# Shaping a minibinder against a DUF1573 domain-containing protein

Our starting design was a 93-residue helical minibinder, rich in arginine, lysine and glutamate, and it had no reliably defined place on its target, a DUF1573 domain-containing protein from a Saprospiraceae bacterium. The structures here were all computed rather than measured, so take every effect on binding as a prediction.

The target sequence: MKNLRSLYLFRLLGLVLIAGTFSTGCISAQQTTSGNPASGDVLQFEYTHVSFGPVVKGQTRDTVYHFTNISNEPVQIDLVSACDCTTYTYPEEPIPPGGKGTLAVTFDSSSKEENETLTVDIILKNVNPATGYAYVYQVSYDFDLKLK

The starting binder: WNNYRYYLPLFKNRSRKEIIRLIRAIIRIMYRRKLRRLEKRAEKEGKDSEETKRRYRRKLRRIYQKYEEEGEERVENANPEGIEEFLERIFSN

Predicted structure:
């Protein structure tokens, strides 16, 4: 009985400390990356979503999506599709098995009037044998537009 | 690779805005490939001056801008068969 009451009181004190930190508002900067890596695919992304947070209209933001060729064959990007507000750079050369690549993205907020989630489609030259068509991946970002 | 059917599965389960962006990306790849072929042919024929290259870019830009406008209009009018027919037509050029 005495040892059980001491253990309970010690665990209760620990819970109070955790609750105290929670009640102070655990606002950490939203990690700018999210999304689960795809498994069993040709490319594996470290993250598929970026949150830019506040963006003053007319400002730009840069980010990079990181991926690995997890297949047994070379992988090559055919084309990338995005809004006119999005510019991008990607490796044009084939990426060997186990090799890494990046999709660099610049967002220009000048034309935006509201908060949005925007997507970037990545189409490979590689064909999915299950469908007979190219592999497609999608990454995305959002922002909180601020007018000056 | 020149078969427009390769791109058709990309349009499944997409919003009209996403479809317009995909069509624009496809058209812009076609523009770059066509321009490269014309410039390569001009080099082979000894006609690869900067003036010739500027003329090719100007001519093709207007043609392919019209394709972008037409593609957007077809998507806005909710005509899925029209998208396939449109892609078939511009790929045959």
């Amino acid at each position: 009985m005495k040892n059980l009451r001491s253990l309970y009181l010690f665990r209760l004190l620990g819970l109070v400390l955790i609750a105290g930190t929670f009640s102070t508002g655990c606002i950490s900067a939203q990690q700018t990356t999210s999304g689960n890596p795809a498994s069993g695919d040709v490319l594996q992304f470290e993250y598929t979503h970026v949150s830019f947070g506040p963006v003053v209209k007319g400002q730009t933001r840069d980010t990079v999506y990181h991926f690995t060729n997890i297949s047994n064959e070379p992988v090559q990007i055919d084309l990338v599709s995005a809004c006119d507000c999005t510019t991008y750079t990607y490796p044009e050369e084939p990426i060997p098995p186990g090799g890494k690549g990046t999709l660099a993205v610049t967002f220009d907020s000048s034309s935006k009037e509201e908060n949005e989630t925007l997507t970037v489609d990545i189409i490979l030259k590689n064909v999915n044998p299950a469908t007979g068509y190219a592999y497609v991946y999608q990454v995305s970002y959002d922002f909180d537009l601020k007018l000056k | 690779w020149n078969n427009y059917r390769y791109y058709l599965p990309l349009f499944k389960n997409r919003s009209r805005k996403e479809i317009i962006r995909l069509i624009r990306a496809i058209i812009r790849i076609m523009y770059r490939r066509k321009l490269r072929r014309l410039e390569k042919r001009a080099e082979k024929e000894g006609k690869d001056s900067e003036e010739t290259k500027r003329r090719y870019r100007r001519k093709l830009r207007r043609i392919y801008q019209k394709y972008e406008e037409e593609g957007e209009e077809r998507v806005e009018n909710a005509n899925p068969e029209g998208i396939e027919e449109f892609l078939e037509r511009i790929f045959s050029n």

A script chose the substitutions. Each variant was built on, and compared with, the parent sequence, meaning the best design up to that point.

## The second and third helices and a nearby loop

We began with Arg61→Met in the binder's third helix, where the arginine had no identifiable partner. In the presence of this substitution, predicted binding appeared unaffected. The binder's placement stayed uncertain, and the parent sequence was kept.

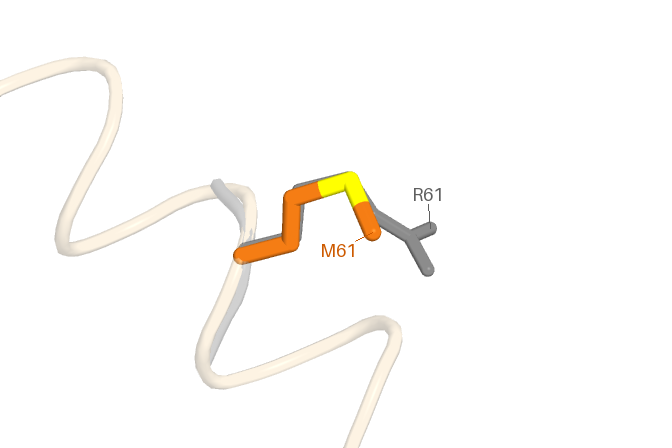
Arg61→Met, with the old binder laid onto the new pose, the old side chain gray and the new one orange; target residues, blue in close-ups, are too distant to be drawn. In every panel, a dashed line is a polar contact in that particular model; the text counts only contacts that most of the models share.

Arg21→Lys, in the second helix, exchanged one positive side chain for another, again with no known contact. It seemed to leave predicted affinity lower. No trustworthy pose emerged to explain why, and the arginine stayed.

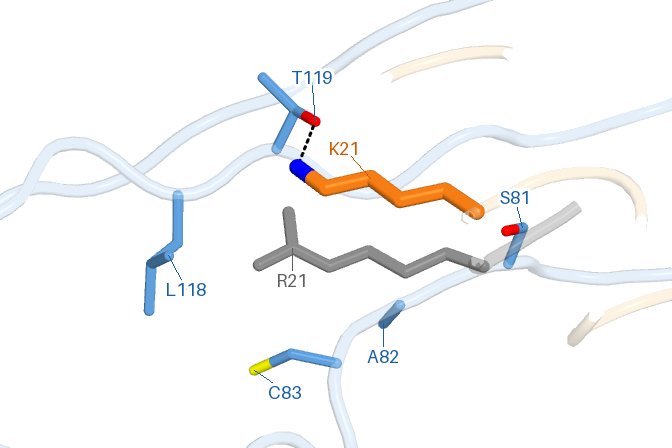
Arg21→Lys, with target Ser81, Ala82, Cys83, Leu118 and Thr119.

Arg14→His altered a loop residue that likewise had no assigned partner. Given this substitution, modeled binding dropped. Histidine is shorter and mostly uncharged, but without a settled complex we could not tie either property to the loss, and it was discarded.

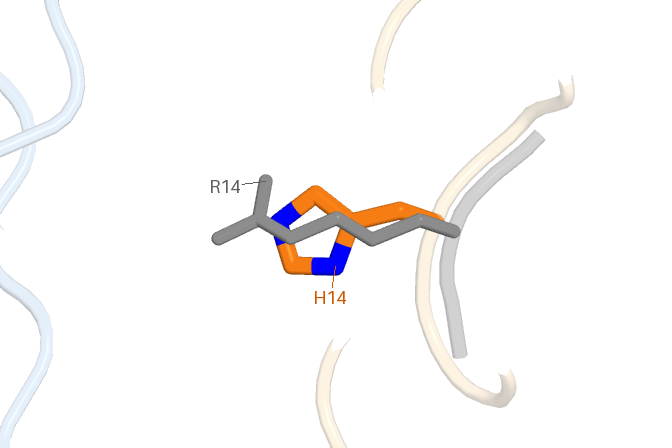
Arg14→His, with the old binder laid onto the new pose and no target residue near enough to draw.

Leu22→Met replaced a branched second-helix side chain, its contacts unknown, with a more flexible one. In its presence, predicted binding appeared diminished. The placement was still unresolved and offered no explanation, so the starting design remained the parent sequence.

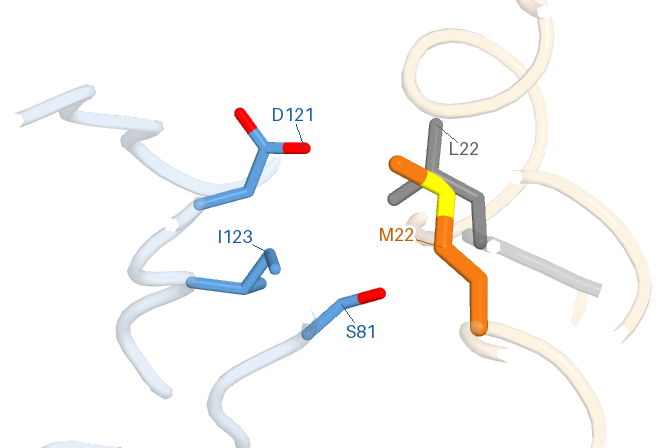
Leu22→Met, with target Ser81, Asp121 and Ile123.

Ile29→Arg + Arg54→Glu changed the second and third helices together, at residues with no established target contacts. The pair seemed to leave predicted affinity higher, and this variant became the parent sequence. The binder now took a defined pose, with its Arg29 lying against target Asp78 and Leu79 and forming a salt bridge to the aspartate. Binder Glu54 had no consistent contact with the target.

Arginine plausibly suited this spot because its hydrocarbon stem can rest on a leucine while its charged tip meets a carboxylate. But the substitutions arrived together, so neither can claim the credit alone.

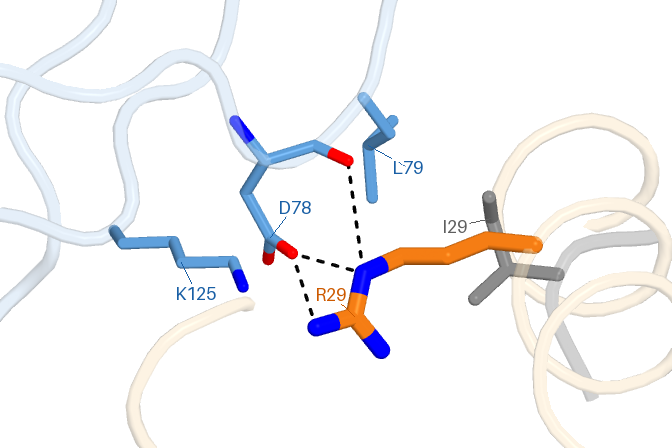
Ile29→Arg, with target Asp78, Leu79 and Lys125.

## The faces of the first and second helices

Tyr6→Gly removed a first-helix ring that had rested on target Val127. Given this substitution, computed binding stayed level. Gly6 made no lasting contact, and binder Leu10 lost touch with target Val136. The ring had apparently contributed little overall, although with nothing gained the parent sequence kept it.

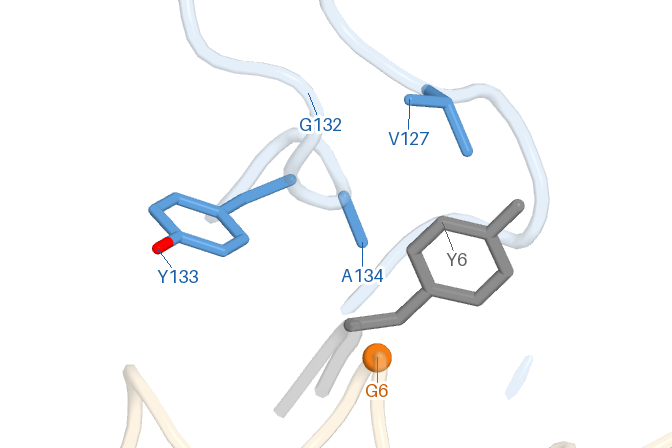
Tyr6→Gly, with target Val127, Gly132, Tyr133 and Ala134.

Pro9→Leu + Ala25→Gly changed a first-helix proline that leaned on target Tyr133 and a second-helix alanine that sat against target Ser81. In the presence of both, predicted binding appeared diminished, and neither was retained. The pose became uncertain again. Glycine may have loosened the second helix, or leucine may have fitted poorly beside the tyrosine; this variant could not tell those apart.

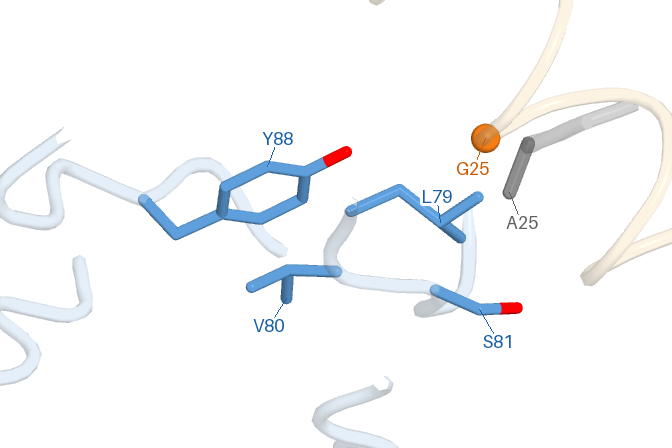
Ala25→Gly, with target Leu79, Val80, Ser81 and Tyr88.

Next came Leu10→Tyr + Arg24→Tyr. The first-helix leucine had nestled against target Ile123 and Val136, and the second-helix arginine had formed a salt bridge with target Asp84. The pair seemed to leave predicted affinity far lower, and it was rejected. No dependable pose remained. A large ring with a polar tip may have been a poor match for the aliphatic patch, though removing the charge pair could also have mattered.

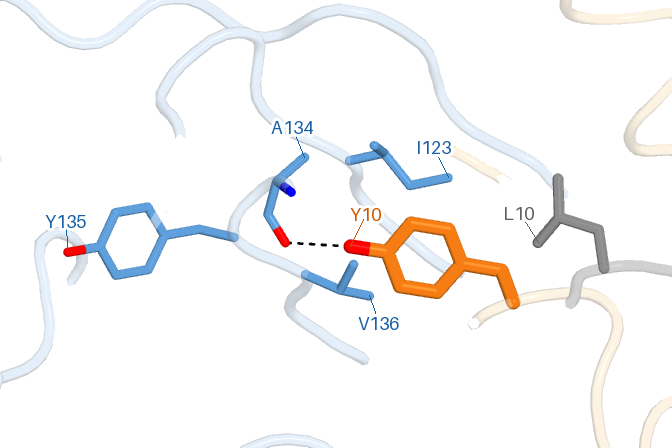
Leu10→Tyr, with target Ile123, Ala134, Tyr135 and Val136.

Arg5→Phe + Pro9→Met involved first-helix neighbors of target Tyr133, which the arginine grazed and the proline pressed against. Given these substitutions, modeled binding held level, and the parent sequence stood. The binder shifted, its Met9 still against Tyr133 and its Phe5 brushing the target's own Arg5. Binder Leu10 lost target Val136, and binder Arg29 lost target Leu79. The added hydrophobic surface seemed to rearrange the fit without improving it.

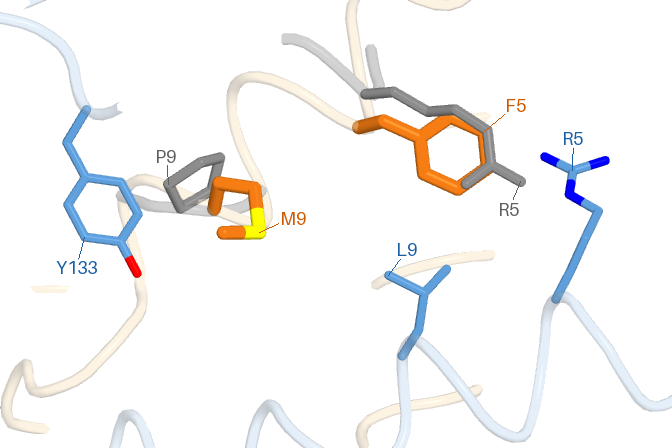
Arg5→Phe + Pro9→Met, with the old binder laid onto the new pose beside target Arg5, Leu9 and Tyr133.

Arg21→Thr + Arg29→Asn shortened two second-helix side chains. Binder Arg21 had made a backbone hydrogen bond to target Ser81 and touched Cys83, while binder Arg29 had engaged target Asp78 and Leu79. With this pair present, predicted binding appeared unaffected, and it was not adopted.

Thr21 settled against target Ala82, and Asn29 hydrogen-bonded to Asp78 while still touching Leu79. Binder Arg33 picked up a salt bridge to Asp78, and binder Lys17 came near the like charge of target Lys112. Gains and losses may have balanced, which suggests that the aspartate could be satisfied in more than one way.

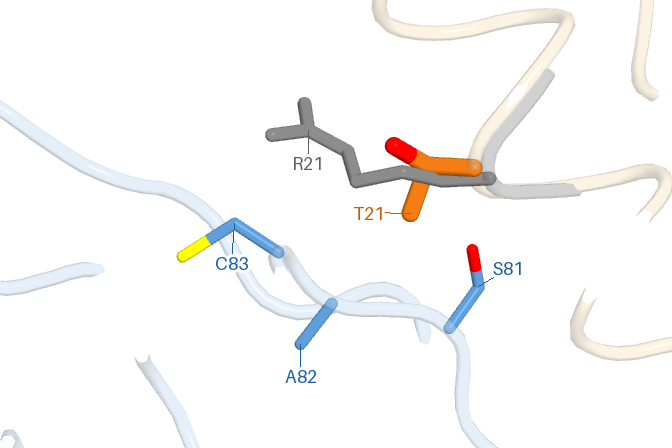
Arg21→Thr, with the old binder laid onto the new pose beside target Ser81, Ala82 and Cys83.

## The first helix and the target surface from Ile123 to Val136

Tyr6→Leu offered an aliphatic side chain in place of the ring on target Val127. It seemed to leave predicted affinity where it was, and the parent sequence did not change. Like glycine, leucine found no stable contact here, another sign that the tyrosine's contact was dispensable.

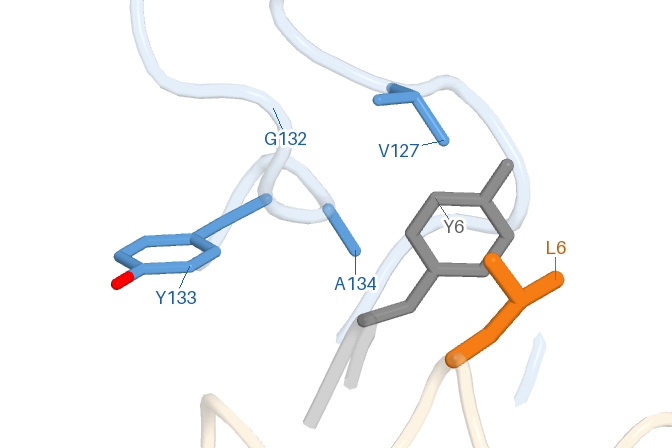
Tyr6→Leu, with target Val127, Gly132, Tyr133 and Ala134.

Tyr6→Pro replaced that same ring beside target Val127. Given proline, computed binding rose, and the substitution entered the parent sequence. Pro6 lay against target Val127 and Tyr133, and its backbone hydrogen-bonded to the backbone of target Ala134. Elsewhere, binder Arg21 lost its backbone bond to target Ser81.

Why proline, when glycine and leucine made little difference? Its ring restricts the main chain, and it has no amide hydrogen to donate, so it may have held its carbonyl in position to accept the new bond.

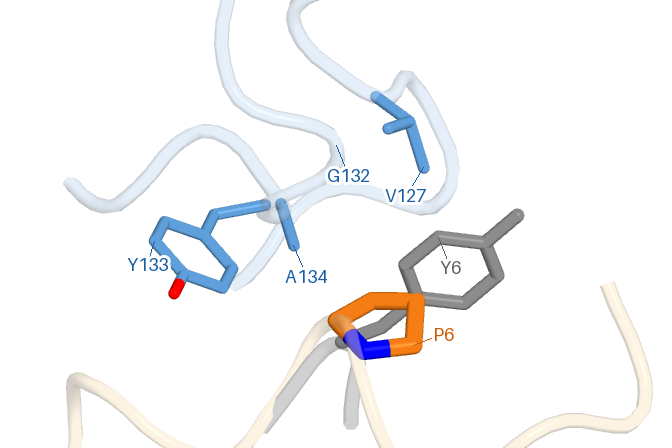
Tyr6→Pro, with target Val127, Gly132, Tyr133 and Ala134.

Leu10→His put a polar ring where leucine had met target Ile123 and Val136. In its presence, predicted binding appeared greatly diminished, and leucine was kept. Yet His10 preserved those contacts and hydrogen-bonded to the backbone of target Ala134, while binder Arg21 and Leu22 gained backbone bonds to target Ser81. The contacts alone would have misled us. Probably, taking histidine out of water and setting it against hydrocarbon cost more than the new bonds repaid.

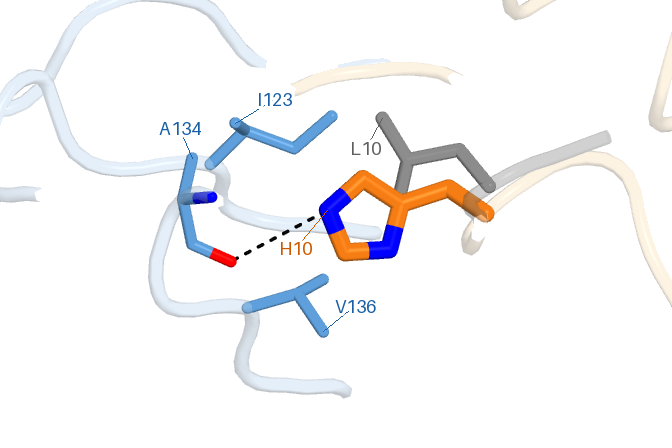
Leu10→His, with target Ile123, Ala134 and Val136.

Pro9→Gly removed a side chain that rested on target Tyr133. This seemed to leave predicted affinity higher, and glycine was carried forward. Gly9 only skimmed the tyrosine, and binder Pro6 lost contact with it, but binder Leu8 now lay against it. Binder Arg21 regained its backbone bond to target Ser81 and traded contact with Cys83 for Ala82.

A small, flexible residue may have let the first helix reseat itself. That would fit the lack of improvement with leucine or methionine here, although both had come with another substitution.

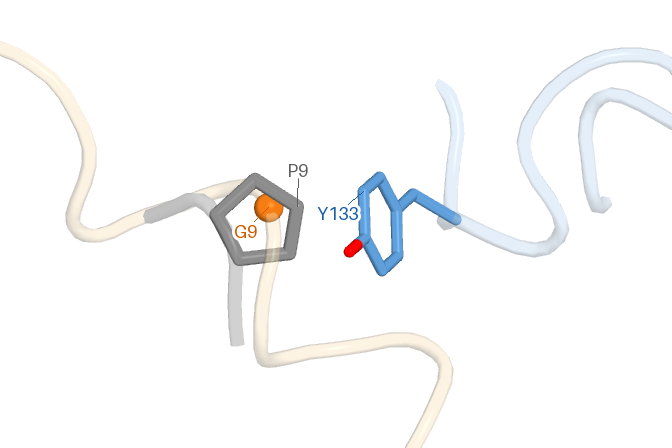
Pro9→Gly, with target Tyr133.

## Along the second helix

Ile20→Leu moved the branch point of a side chain with no regular target contact. Given this substitution, modeled binding stayed level, and it was set aside. Leu20 found no partner either, which probably explains the small effect. Elsewhere, binder Tyr7 came against target Asp78, and binder Leu8 left target Tyr133.

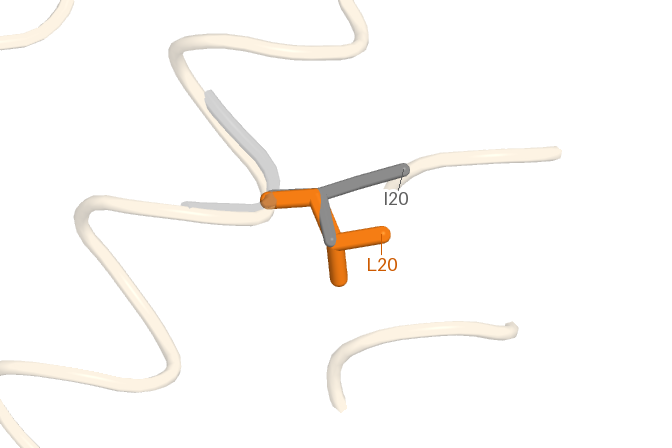
Ile20→Leu, with no target residue close enough to draw.

Arg32→Glu reversed the charge of another residue lacking a steady partner on the target. In its presence, predicted binding appeared unaffected, so the parent sequence stood. Glu32 also stayed unengaged, while binder Arg29 exchanged close packing with target Asp78 for a hydrogen bond to its backbone. Charge at position 32 apparently mattered little.

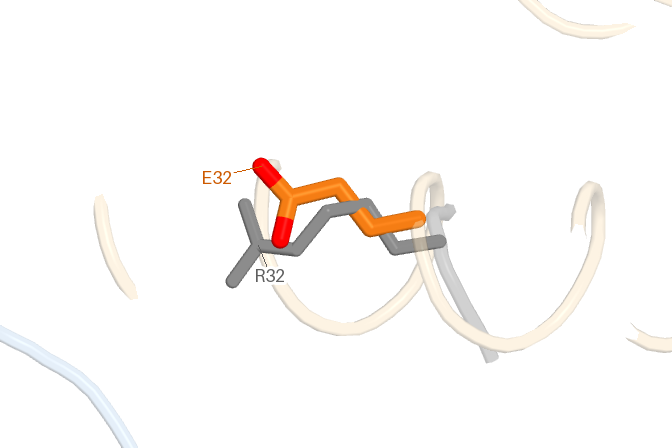
Arg32→Glu, with no target residue within drawing range.

## The target strand at Asp121 and Ile123

Leu10→Met + Arg14→Asn changed the leucine on target Ile123 and Val136, along with the loop arginine salt-bridged to target Asp121. The pair seemed to leave predicted affinity lower, and it was dropped. Met10 kept the hydrophobic contacts and reached Asp121, but Asn14 had no lasting partner, and binder Leu22 lost its contact with Asp121.

Binder Lys12 gained a hydrogen bond to target Tyr133, and binder Arg21 pressed against target Ser81 and bonded to the backbone of Thr119. The missing salt bridge may have outweighed these gains, though methionine could share the blame.

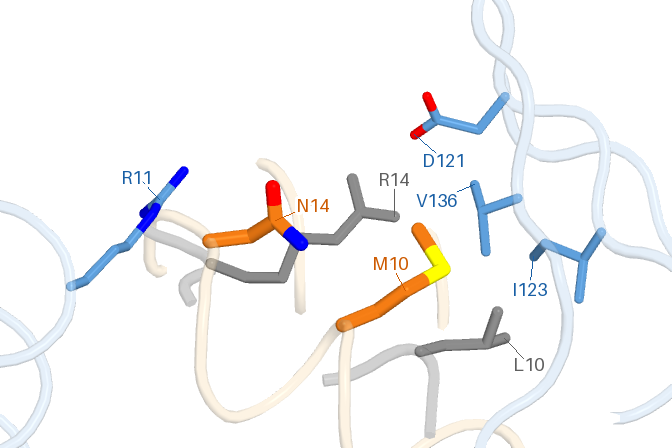
Leu10→Met + Arg14→Asn, with the old binder laid onto the new pose beside target Arg11, Asp121, Ile123 and Val136.

Leu10→Asn swapped the leucine on target Ile123 and Val136 for an amide of roughly similar shape. Given asparagine, computed binding dropped sharply, and the variant was rejected. Asn10 still touched the same residues. Binder Tyr7 and Arg21 gained contacts with target Asp78 and Cys83, respectively; binder Leu22 gained a backbone bond to target Ser81 but left Asp121; and binder Leu8 left target Tyr133. As with histidine, the likely problem was a polar group held against a nonpolar patch.

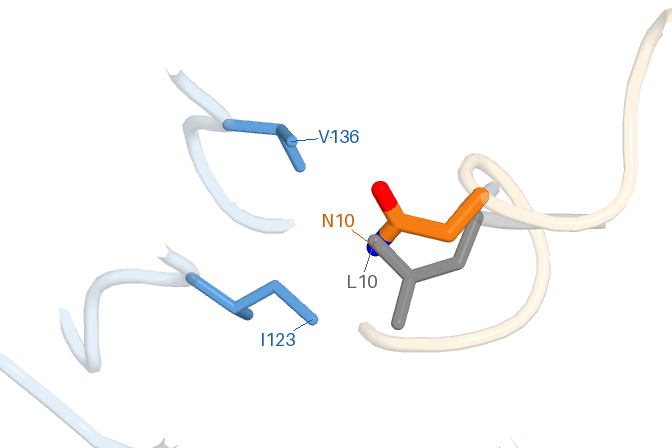
Leu10→Asn, with the old binder laid onto the new pose beside target Ile123 and Val136.

## The interface as a whole

The best design carried Tyr6→Pro + Pro9→Gly + Ile29→Arg + Arg54→Glu. Its predicted binding was far better than that of the starting design, and its interface was modeled with confidence.

The final sequence: WNNYRPYLGLFKNRSRKEIIRLIRAIIRRMYRRKLRRLEKRAEKEGKDSEETKERYRRKLRRIYQKYEEEGEERVENANPEGIEEFLERIFSN

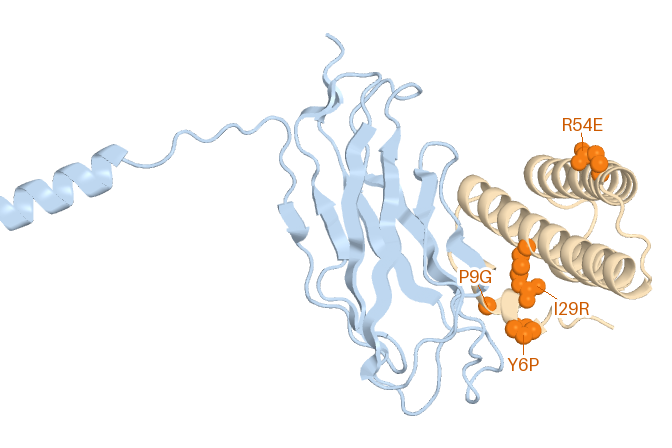
The whole final complex, with the target pale blue, the binder pale orange and the side chains that differ from the start as orange spheres.

So what did this target want? In the binder's first helix, the predictions favored leucine at position 10 against target Ile123 and Val136, proline at 6 beside target Val127 and the Ala134 backbone, and glycine at 9, with neighboring Leu8 meeting target Tyr133. Binder Tyr7, never varied, hydrogen-bonded to target Asp78 and lay against Leu79 and Ile123.

In the loop and second helix, the predictions favored partners for the target's aspartates. Binder Arg14 and Arg21 formed salt bridges with target Asp121, with binder Leu22 alongside, and Arg21 also hydrogen-bonded to target Ser81 and Thr119. The binder's small Ala25 fitted against Ser81, and its Arg29 paired with target Asp78, although threonine at 21 with asparagine at 29 had done about as well in an earlier parent sequence.

Above all, the predictions argued against polar side chains at binder position 10, even when they added hydrogen bonds. More tentatively, they discouraged replacing binder Arg14 or Leu22, or using lysine at 21, and they showed no benefit from the substitutions tried at positions 20, 32 and 61.